The target is a DUF86 domain-containing protein from Lactobacillaceae.

Target sequence: MSHKETMTNRDVLELMLKYADEVEGTIKRFGDDYQLFVNDFVYYNALSMPIYQFAEQSLNLSENVKKLFGEINWHPIRGMRNLFAHAYGSMSPIDIWETAHEDLPELKTQLRQILADQSPILNETADGRKND

Starting minibinder sequence: SEEEERELLRQIRKYYRAVRWLLMYIPDNSEFQRELDKIAAEQRYPGRYEELLEEAERLYRRVTRYLDEADERSGRGGRRR

A model of the two together, with the target as the first chain:
Amino acid sequence: MSHKETMTNRDVLELMLKYADEVEGTIKRFGDDYQLFVNDFVYYNALSMPIYQFAEQSLNLSENVKKLFGEINWHPIRGMRNLFAHAYGSMSPIDIWETAHEDLPELKTQLRQILADQSPILNETADGRKND
Amino acid sequence: SEEEERELLRQIRKYYRAVRWLLMYIPDNSEFQRELDKIAAEQRYPGRYEELLEEAERLYRRVTRYLDEADERSGRGGRRR
Repeated sequence: MSHKETMTNRDVLELMLKYADEVEGTIKRFGDDYQLFVNDFVYYNALSMPIYQFAEQSLNLSENVKKLFGEINWHPIRGMRNLFAHAYGSMSPIDIWETAHEDLPELKTQLRQILADQSPILNETADGRKND
Repeated sequence: SEEEERELLRQIRKYYRAVRWLLMYIPDNSEFQRELDKIAAEQRYPGRYEELLEEAERLYRRVTRYLDEADERSGRGGRRR
């Protein structure tokens, strides 16, 4: 597999989908039960990491992509990333759980629709965080 | 109806989570946090859900505006060029 130094917007979206799939896989593996989640630090961390990575990758998307697909509210995704990066210990378990169960499935559907759009902007460099 | 109340609560909680995520950008966020805590506490009163949704959305817009204004003041006026 080629490891590019620079990812396209398509590459970023596909990686975000991969992390959304990992959230689903974590729930299936550990059990779809909030009490299992809140009482097992392994489950808690295993669910949290792919959510964080999903949000982290979204920062790389070009502003043009975010504008073209503005039906997605990109602001809370950025905020979610910052919470994980800077204040993980103060996160509310119910917010993580609801993000995994309510927000990510909706976003996953929306990202699949973006990828199906075939917009040429998706082949451009994902420069949302880096100014290369 | 119960279905309508569940949908309103789902929307309230969506704004609640969004604001909570956004407050990580705001040092010294106690005023916003108090408003958010009120929204959390009032979720137990379904009769207020239509009003509470408006309050949650309004808080979300205010926090977003605060962040936009803070970015302008922080010297990000020069674009990466």

All structures and binding effects described here are computed, and none has been measured.

The first mutant is R17T+D71E. In the binder's first helix, R17 lies against target D95 and E98 and forms salt bridges with E98 and D103, while D71, in its third helix, has no steady partner. For the binder carrying both changes, the predicted association is disfavored relative to the starting sequence, which remains the working design. The mutant cannot be placed reliably on the target. A short, neutral threonine probably serves this acidic patch poorly, although D71E may also contribute.

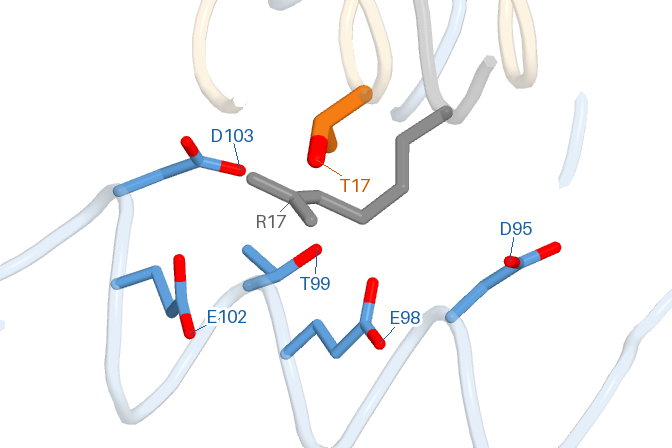
R17T is shown with the old side chain in gray, the new one in orange, and target D95, E98, T99, E102 and D103 in blue. In every panel, a dashed line is a polar contact in that particular model; a bond that most other predictions lack is treated as absent in the text.

R13K+R17T pairs the same threonine with a change one helical turn away, where binder R13 rests on target E98 and pairs with its charge. This mutant shows poorer predicted binding, and its position on the target is uncertain. Lysine preserves the charge at position 13, so suspicion falls on R17T, the change shared with the previous mutant.

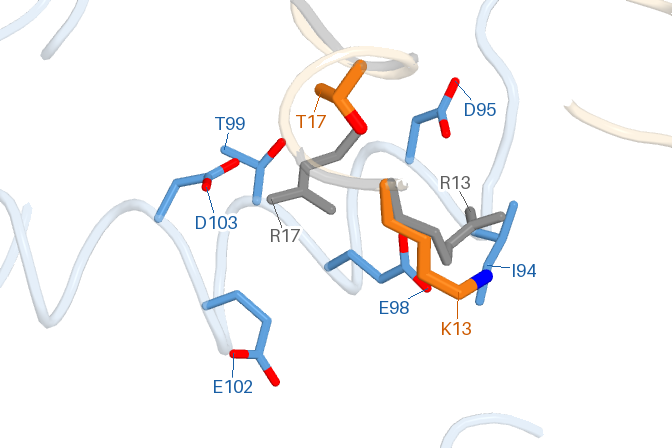
R13K+R17T is overlaid on the working design's pose, near target D95, E98, E102 and D103.

M24R+Y60R replaces a methionine that touches target N82 and L83 and a third-helix tyrosine that hydrogen-bonds to target N73. With both arginines in place, binding is expected to be weaker than for the working design. No dependable model of the complex emerges. Putting a charge beside nonpolar L83 could be costly, as could removing the tyrosine, and the two effects cannot be separated.

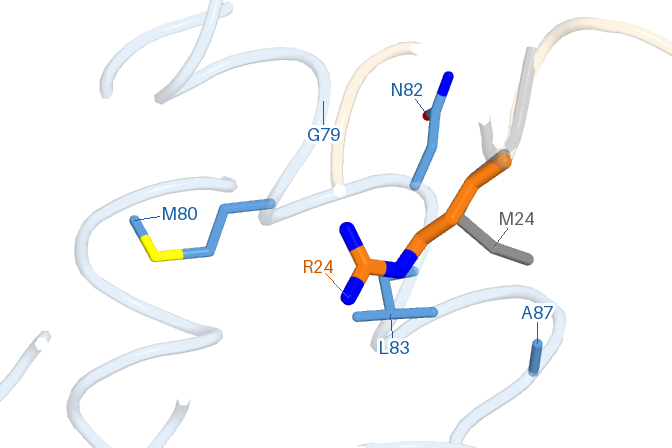
M24R is overlaid on the working design's pose, beside target G79, M80, N82 and L83.

K14N alters a first-helix lysine that forms a salt bridge with target E106. For the binder carrying K14N, the computed association is less favorable than for the working design, and the bound geometry is unresolved. Asparagine is shorter than lysine and uncharged, which suggests that the ion pair is worth keeping.

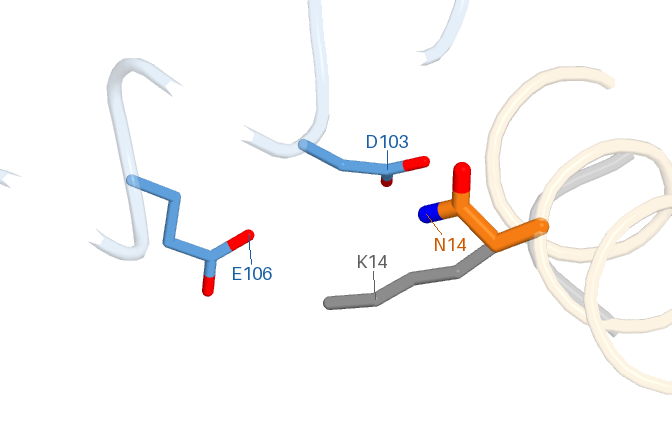
K14N is superposed on the working design's pose, with target D103 and E106.

R17L changes only the arginine that faces target D95, E98 and D103. The R17L mutant shows poorer modelled binding and takes up no well-defined position, so the starting sequence is still the working design. Leucine suits a helix and offers nonpolar surface, but it cannot pair with carboxylates. Together with the threonine mutants, this points to a need for arginine's charge and reach.

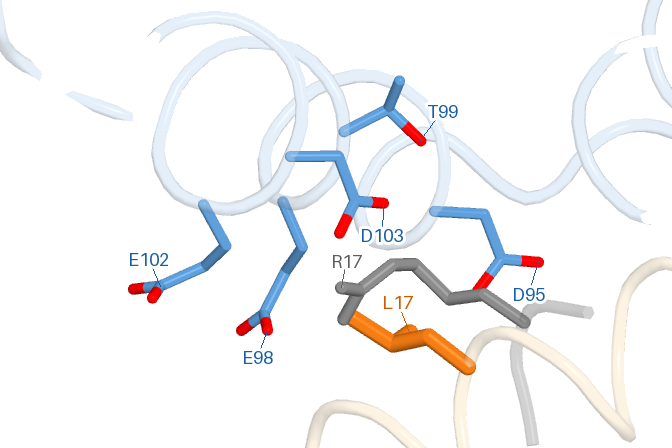
R17L appears among target D95, E98, T99, E102 and D103.

W21F+M24A shrinks two neighbors on the first helix. Binder W21 sits against target P76, G79, M80, L83 and T99, and binder M24 against N82 and L83. With these changes in place, predicted binding is stronger, and the mutant becomes the working design. F21 contacts target G79, M80, L83 and D95, while A24 still meets L83. Elsewhere, binder Y60 reaches target P76 and binder D71 forms a salt bridge with target R78, although binder Y25 loses its hydrogen bond to the R78 backbone. Smaller side chains may let the helices settle together more comfortably, but neither change can be credited alone.

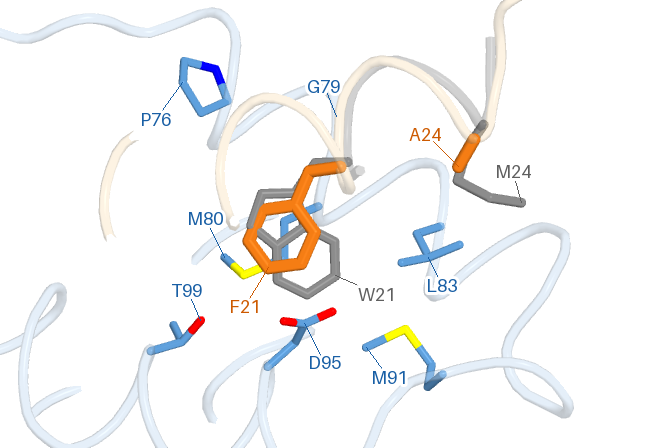
W21F+M24A is shown with target residues including P76, G79, M80, L83 and D95.

F21L+D68A replaces that phenylalanine, which covers target G79, M80, L83 and D95, along with a third-helix aspartate hydrogen-bonded to target H75. For the binder carrying this pair, the predicted association is strongly disfavored relative to the working design. No new contacts can be assigned with confidence. Leucine may fill the site less well than a flat aromatic ring, and alanine cannot make the side-chain bond to H75, so either or both could be responsible.

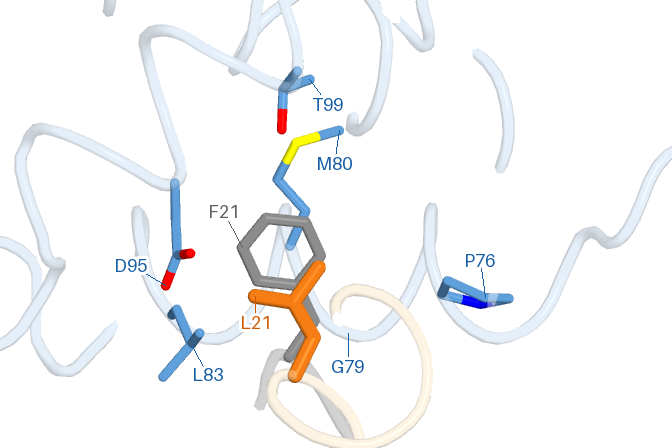
F21L is shown against target P76, G79, M80, L83, D95 and T99.

R10F+A24L changes an arginine paired with target E102 and the alanine beside target L83. This mutant shows poorer computed binding than the working design. F10 finds no lasting partner, L24 still touches L83, and the binder shifts on the target. Among the rearrangements, binder T64 gains a hydrogen bond to target N73, while binder R13 loses its salt bridge to target E98 and binder A18 leaves target P76. The missing charge at position 10 and the added bulk at 24 are both plausible causes.

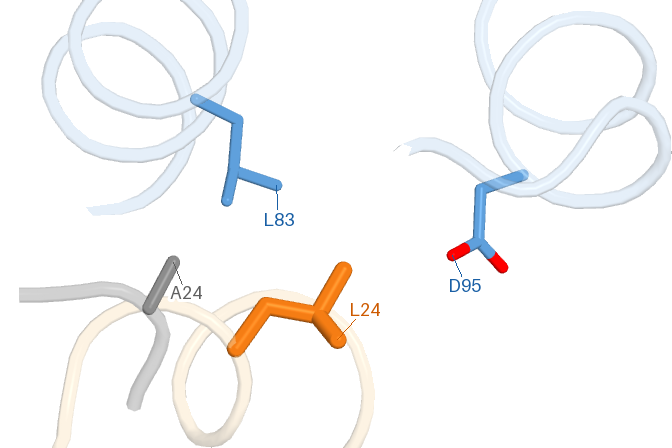
A24L is shown beside target L83 and D95.

R17Y+Y60G removes the arginine at target D95, E98 and D103, together with the tyrosine that hydrogen-bonds to target N73 and leans on N73 and P76. With these changes in place, binding is predicted to be far weaker than for the working design, and no trustworthy arrangement of the complex is found. Tyrosine, like threonine and leucine, leaves position 17 uncharged. Glycine may add to the damage by removing a contacting side chain and loosening the third helix.

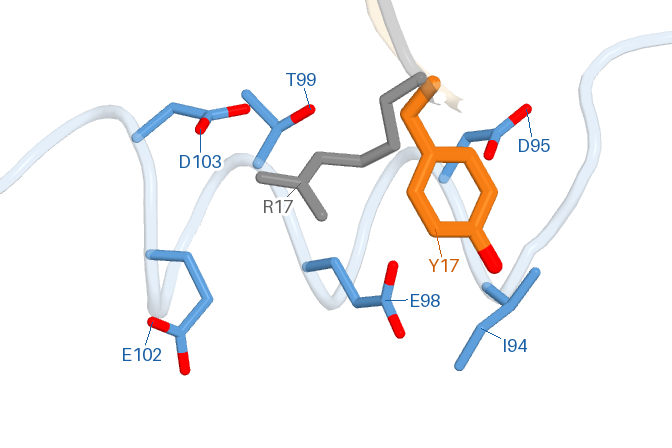
R17Y is overlaid on the working design's pose, near target D95, E98, E102 and D103.

Y25D exchanges a first-helix ring lying against target G79 and N82 for a short acidic side chain. For the binder carrying Y25D, the modelled association is strongly favored, and this mutant becomes the working design. D25 hydrogen-bonds to N82. Binder F21 and L22 now reach target P76, and binder A24 meets G79 as F21 leaves it, while binder Y60 and T64 lose touch with target P76 and H75, respectively. The new bond may help, but the repacking also suggests that the bulky tyrosine hinders the seating of the first helix.

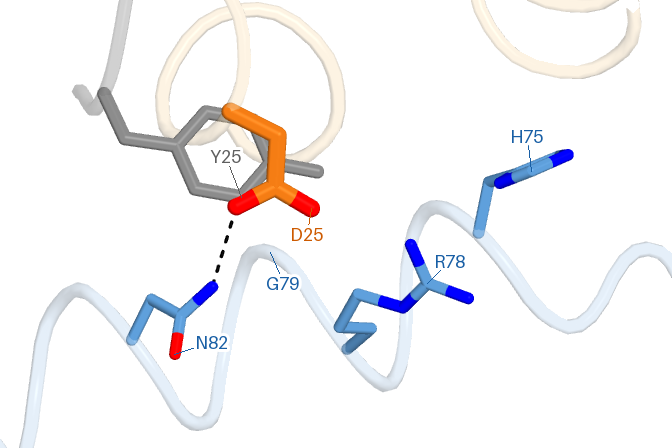
Y25D is shown with target H75, R78, G79 and N82.

L22M+L67T changes two leucines that meet target H75, one from the first helix and one from the third. Binder L22 also touches target P76. The mutant shows better predicted binding and is carried forward as the working design. M22 and T67 keep the same partners, while binder R13 gains packing against target E98 and binder D68 against H75. Flexible methionine may adapt better to the histidine and proline rings, though the contacts do not reveal which change matters.

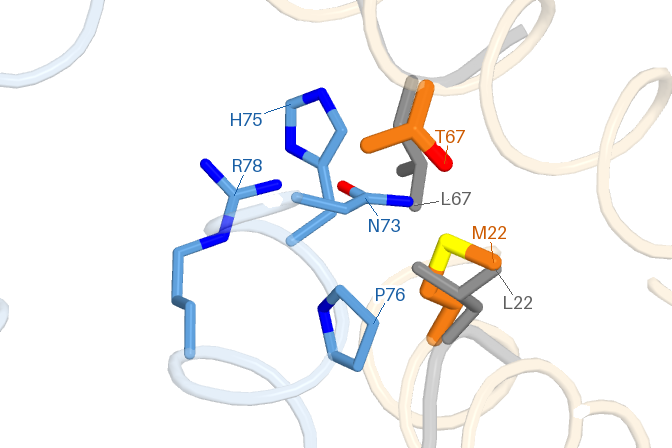
L22M+L67T is shown around target N73, H75, P76 and R78.

E42G+T67L restores leucine beside target H75 and replaces a second-helix glutamate that has no stable contact with the target. With this pair in place, expected binding is about the same as for the working design, which is retained. L67 touches H75, G42 has no steady partner, and binder D68 no longer packs against H75. Unless E42G masks an effect, position 67 accepts either residue, making L22M the likelier source of the preceding gain.

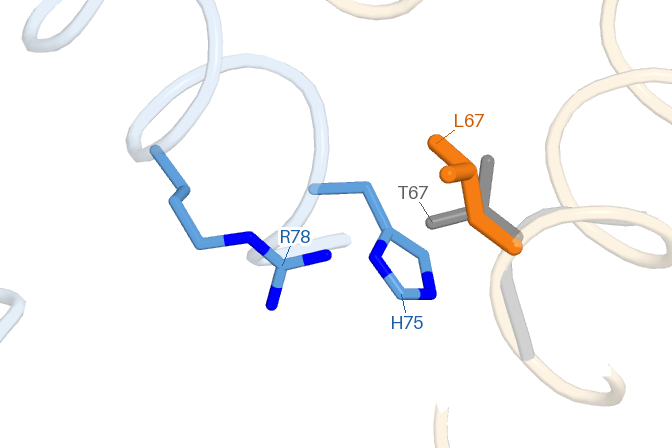
T67L is shown next to target H75 and R78.

R20Y replaces a first-helix arginine that lies along target D95, forms a salt bridge with it and hydrogen-bonds to the backbone of target S90. For the binder carrying R20Y, the predicted association is on par with the working design, and the change is not kept. Y20 rests on target L83 instead. Target D95 loses contact with binder F21 but pairs with binder R13. New nonpolar packing and a substitute salt bridge may offset what is lost.

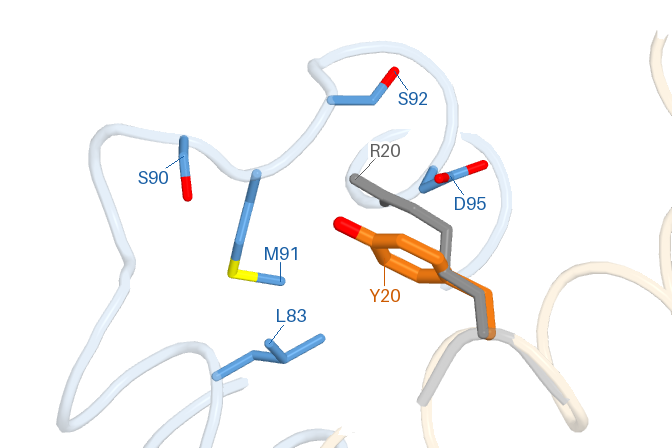
R20Y appears with target L83, S90, M91, S92 and D95.

A18F enlarges a first-helix residue that touches target P76. The A18F mutant shows essentially unchanged computed binding, so alanine stays. F18 contacts both P76 and target D103, and binder F21 extends to target M91. There appears to be room for a ring here, but the extra contacts bring no evident benefit.

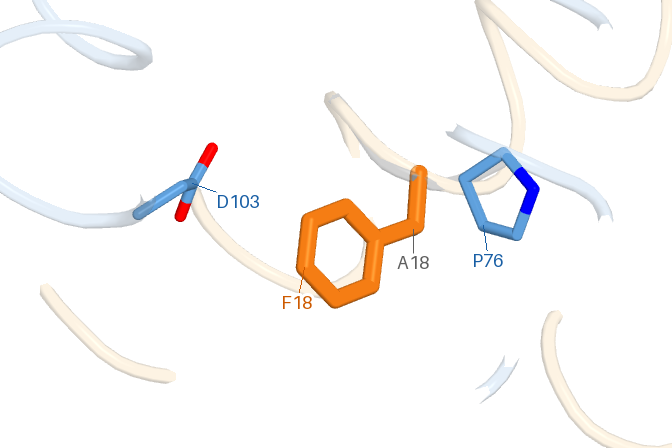
A18F is shown with target P76 and D103.

D25L+G77K changes the aspartate that, in the working design, both hydrogen-bonds to target N82 and forms a salt bridge with target R78. It also replaces a loop glycine that grazes target E63. With both in place, modelled binding is about the same, and the working design stands. L25 lies against target H75, R78 and G79, while K77 only brushes target E63 and K67. Binder R76 gains contact with R78, and binder D68 loses its packing on H75. Unless the lysine compensates, leucine serves as well as aspartate, so the benefit of Y25D may owe more to removing tyrosine than to adding charge.

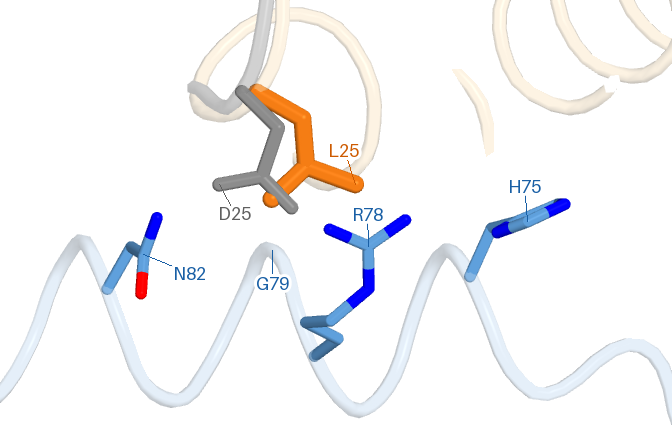
D25L is shown among target H75, R78, G79 and N82.

R79K swaps one basic residue for another in the binder's terminal loop, where the arginine makes no persistent contact with the target. For the binder carrying R79K, the predicted association is on par with the working design, and the change is left out. K79 likewise has no regular partner, as is reasonable for a conservative change outside the interface.

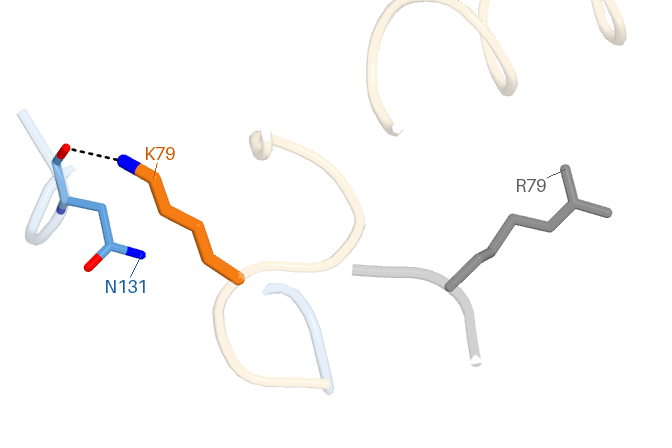
R79K is shown with target N131, with the earlier binder overlaid on the mutant's pose.

The best design overall carries W21F+L22M+M24A+Y25D+L67T. It has a confidently modelled interface and is predicted to bind far better than the starting sequence.

Final sequence: SEEEERELLRQIRKYYRAVRFMLADIPDNSEFQRELDKIAAEQRYPGRYEELLEEAERLYRRVTRYTDEADERSGRGGRRR

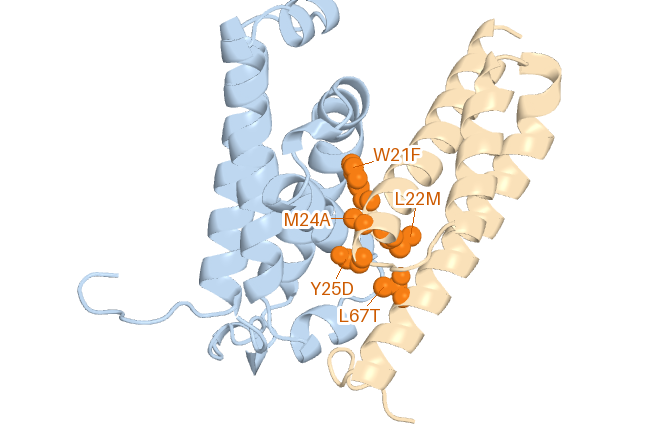
The whole final complex shows the target in pale blue and the binder in pale orange, with side chains that differ from the start as orange spheres.

Against this target, the predictions favor a first helix with a basic stretch followed by a compact nonpolar one. Binder R10, R13, K14, R17 and R20 face the target's acidic D95, E98, E102, D103 and E106. The evidence for long, positive side chains is clearest at positions 14 and 17, whereas position 20 also accepts tyrosine. Over target P76, G79, M80 and L83, the favored combination is phenylalanine at 21 with alanine at 24, joined by methionine at 22 against target H75 and P76. Position 25, near target R78 and N82, does best with something smaller than tyrosine, either aspartate or apparently leucine.

The third helix adds mostly polar support, with binder Y60 and T64 hydrogen-bonding to target N73, binder D68 to target H75, and binder D71 pairing with target R78. Extra bulk at position 18 and the changes tried in the terminal loop offer no apparent gain. The predictions argue against neutral residues at 14 or 17 and against tyrosine at 25. With less certainty, because these changes come in pairs, they also discourage leucine at 21, large side chains at 24, and the loss of binder R10, Y60 or D68.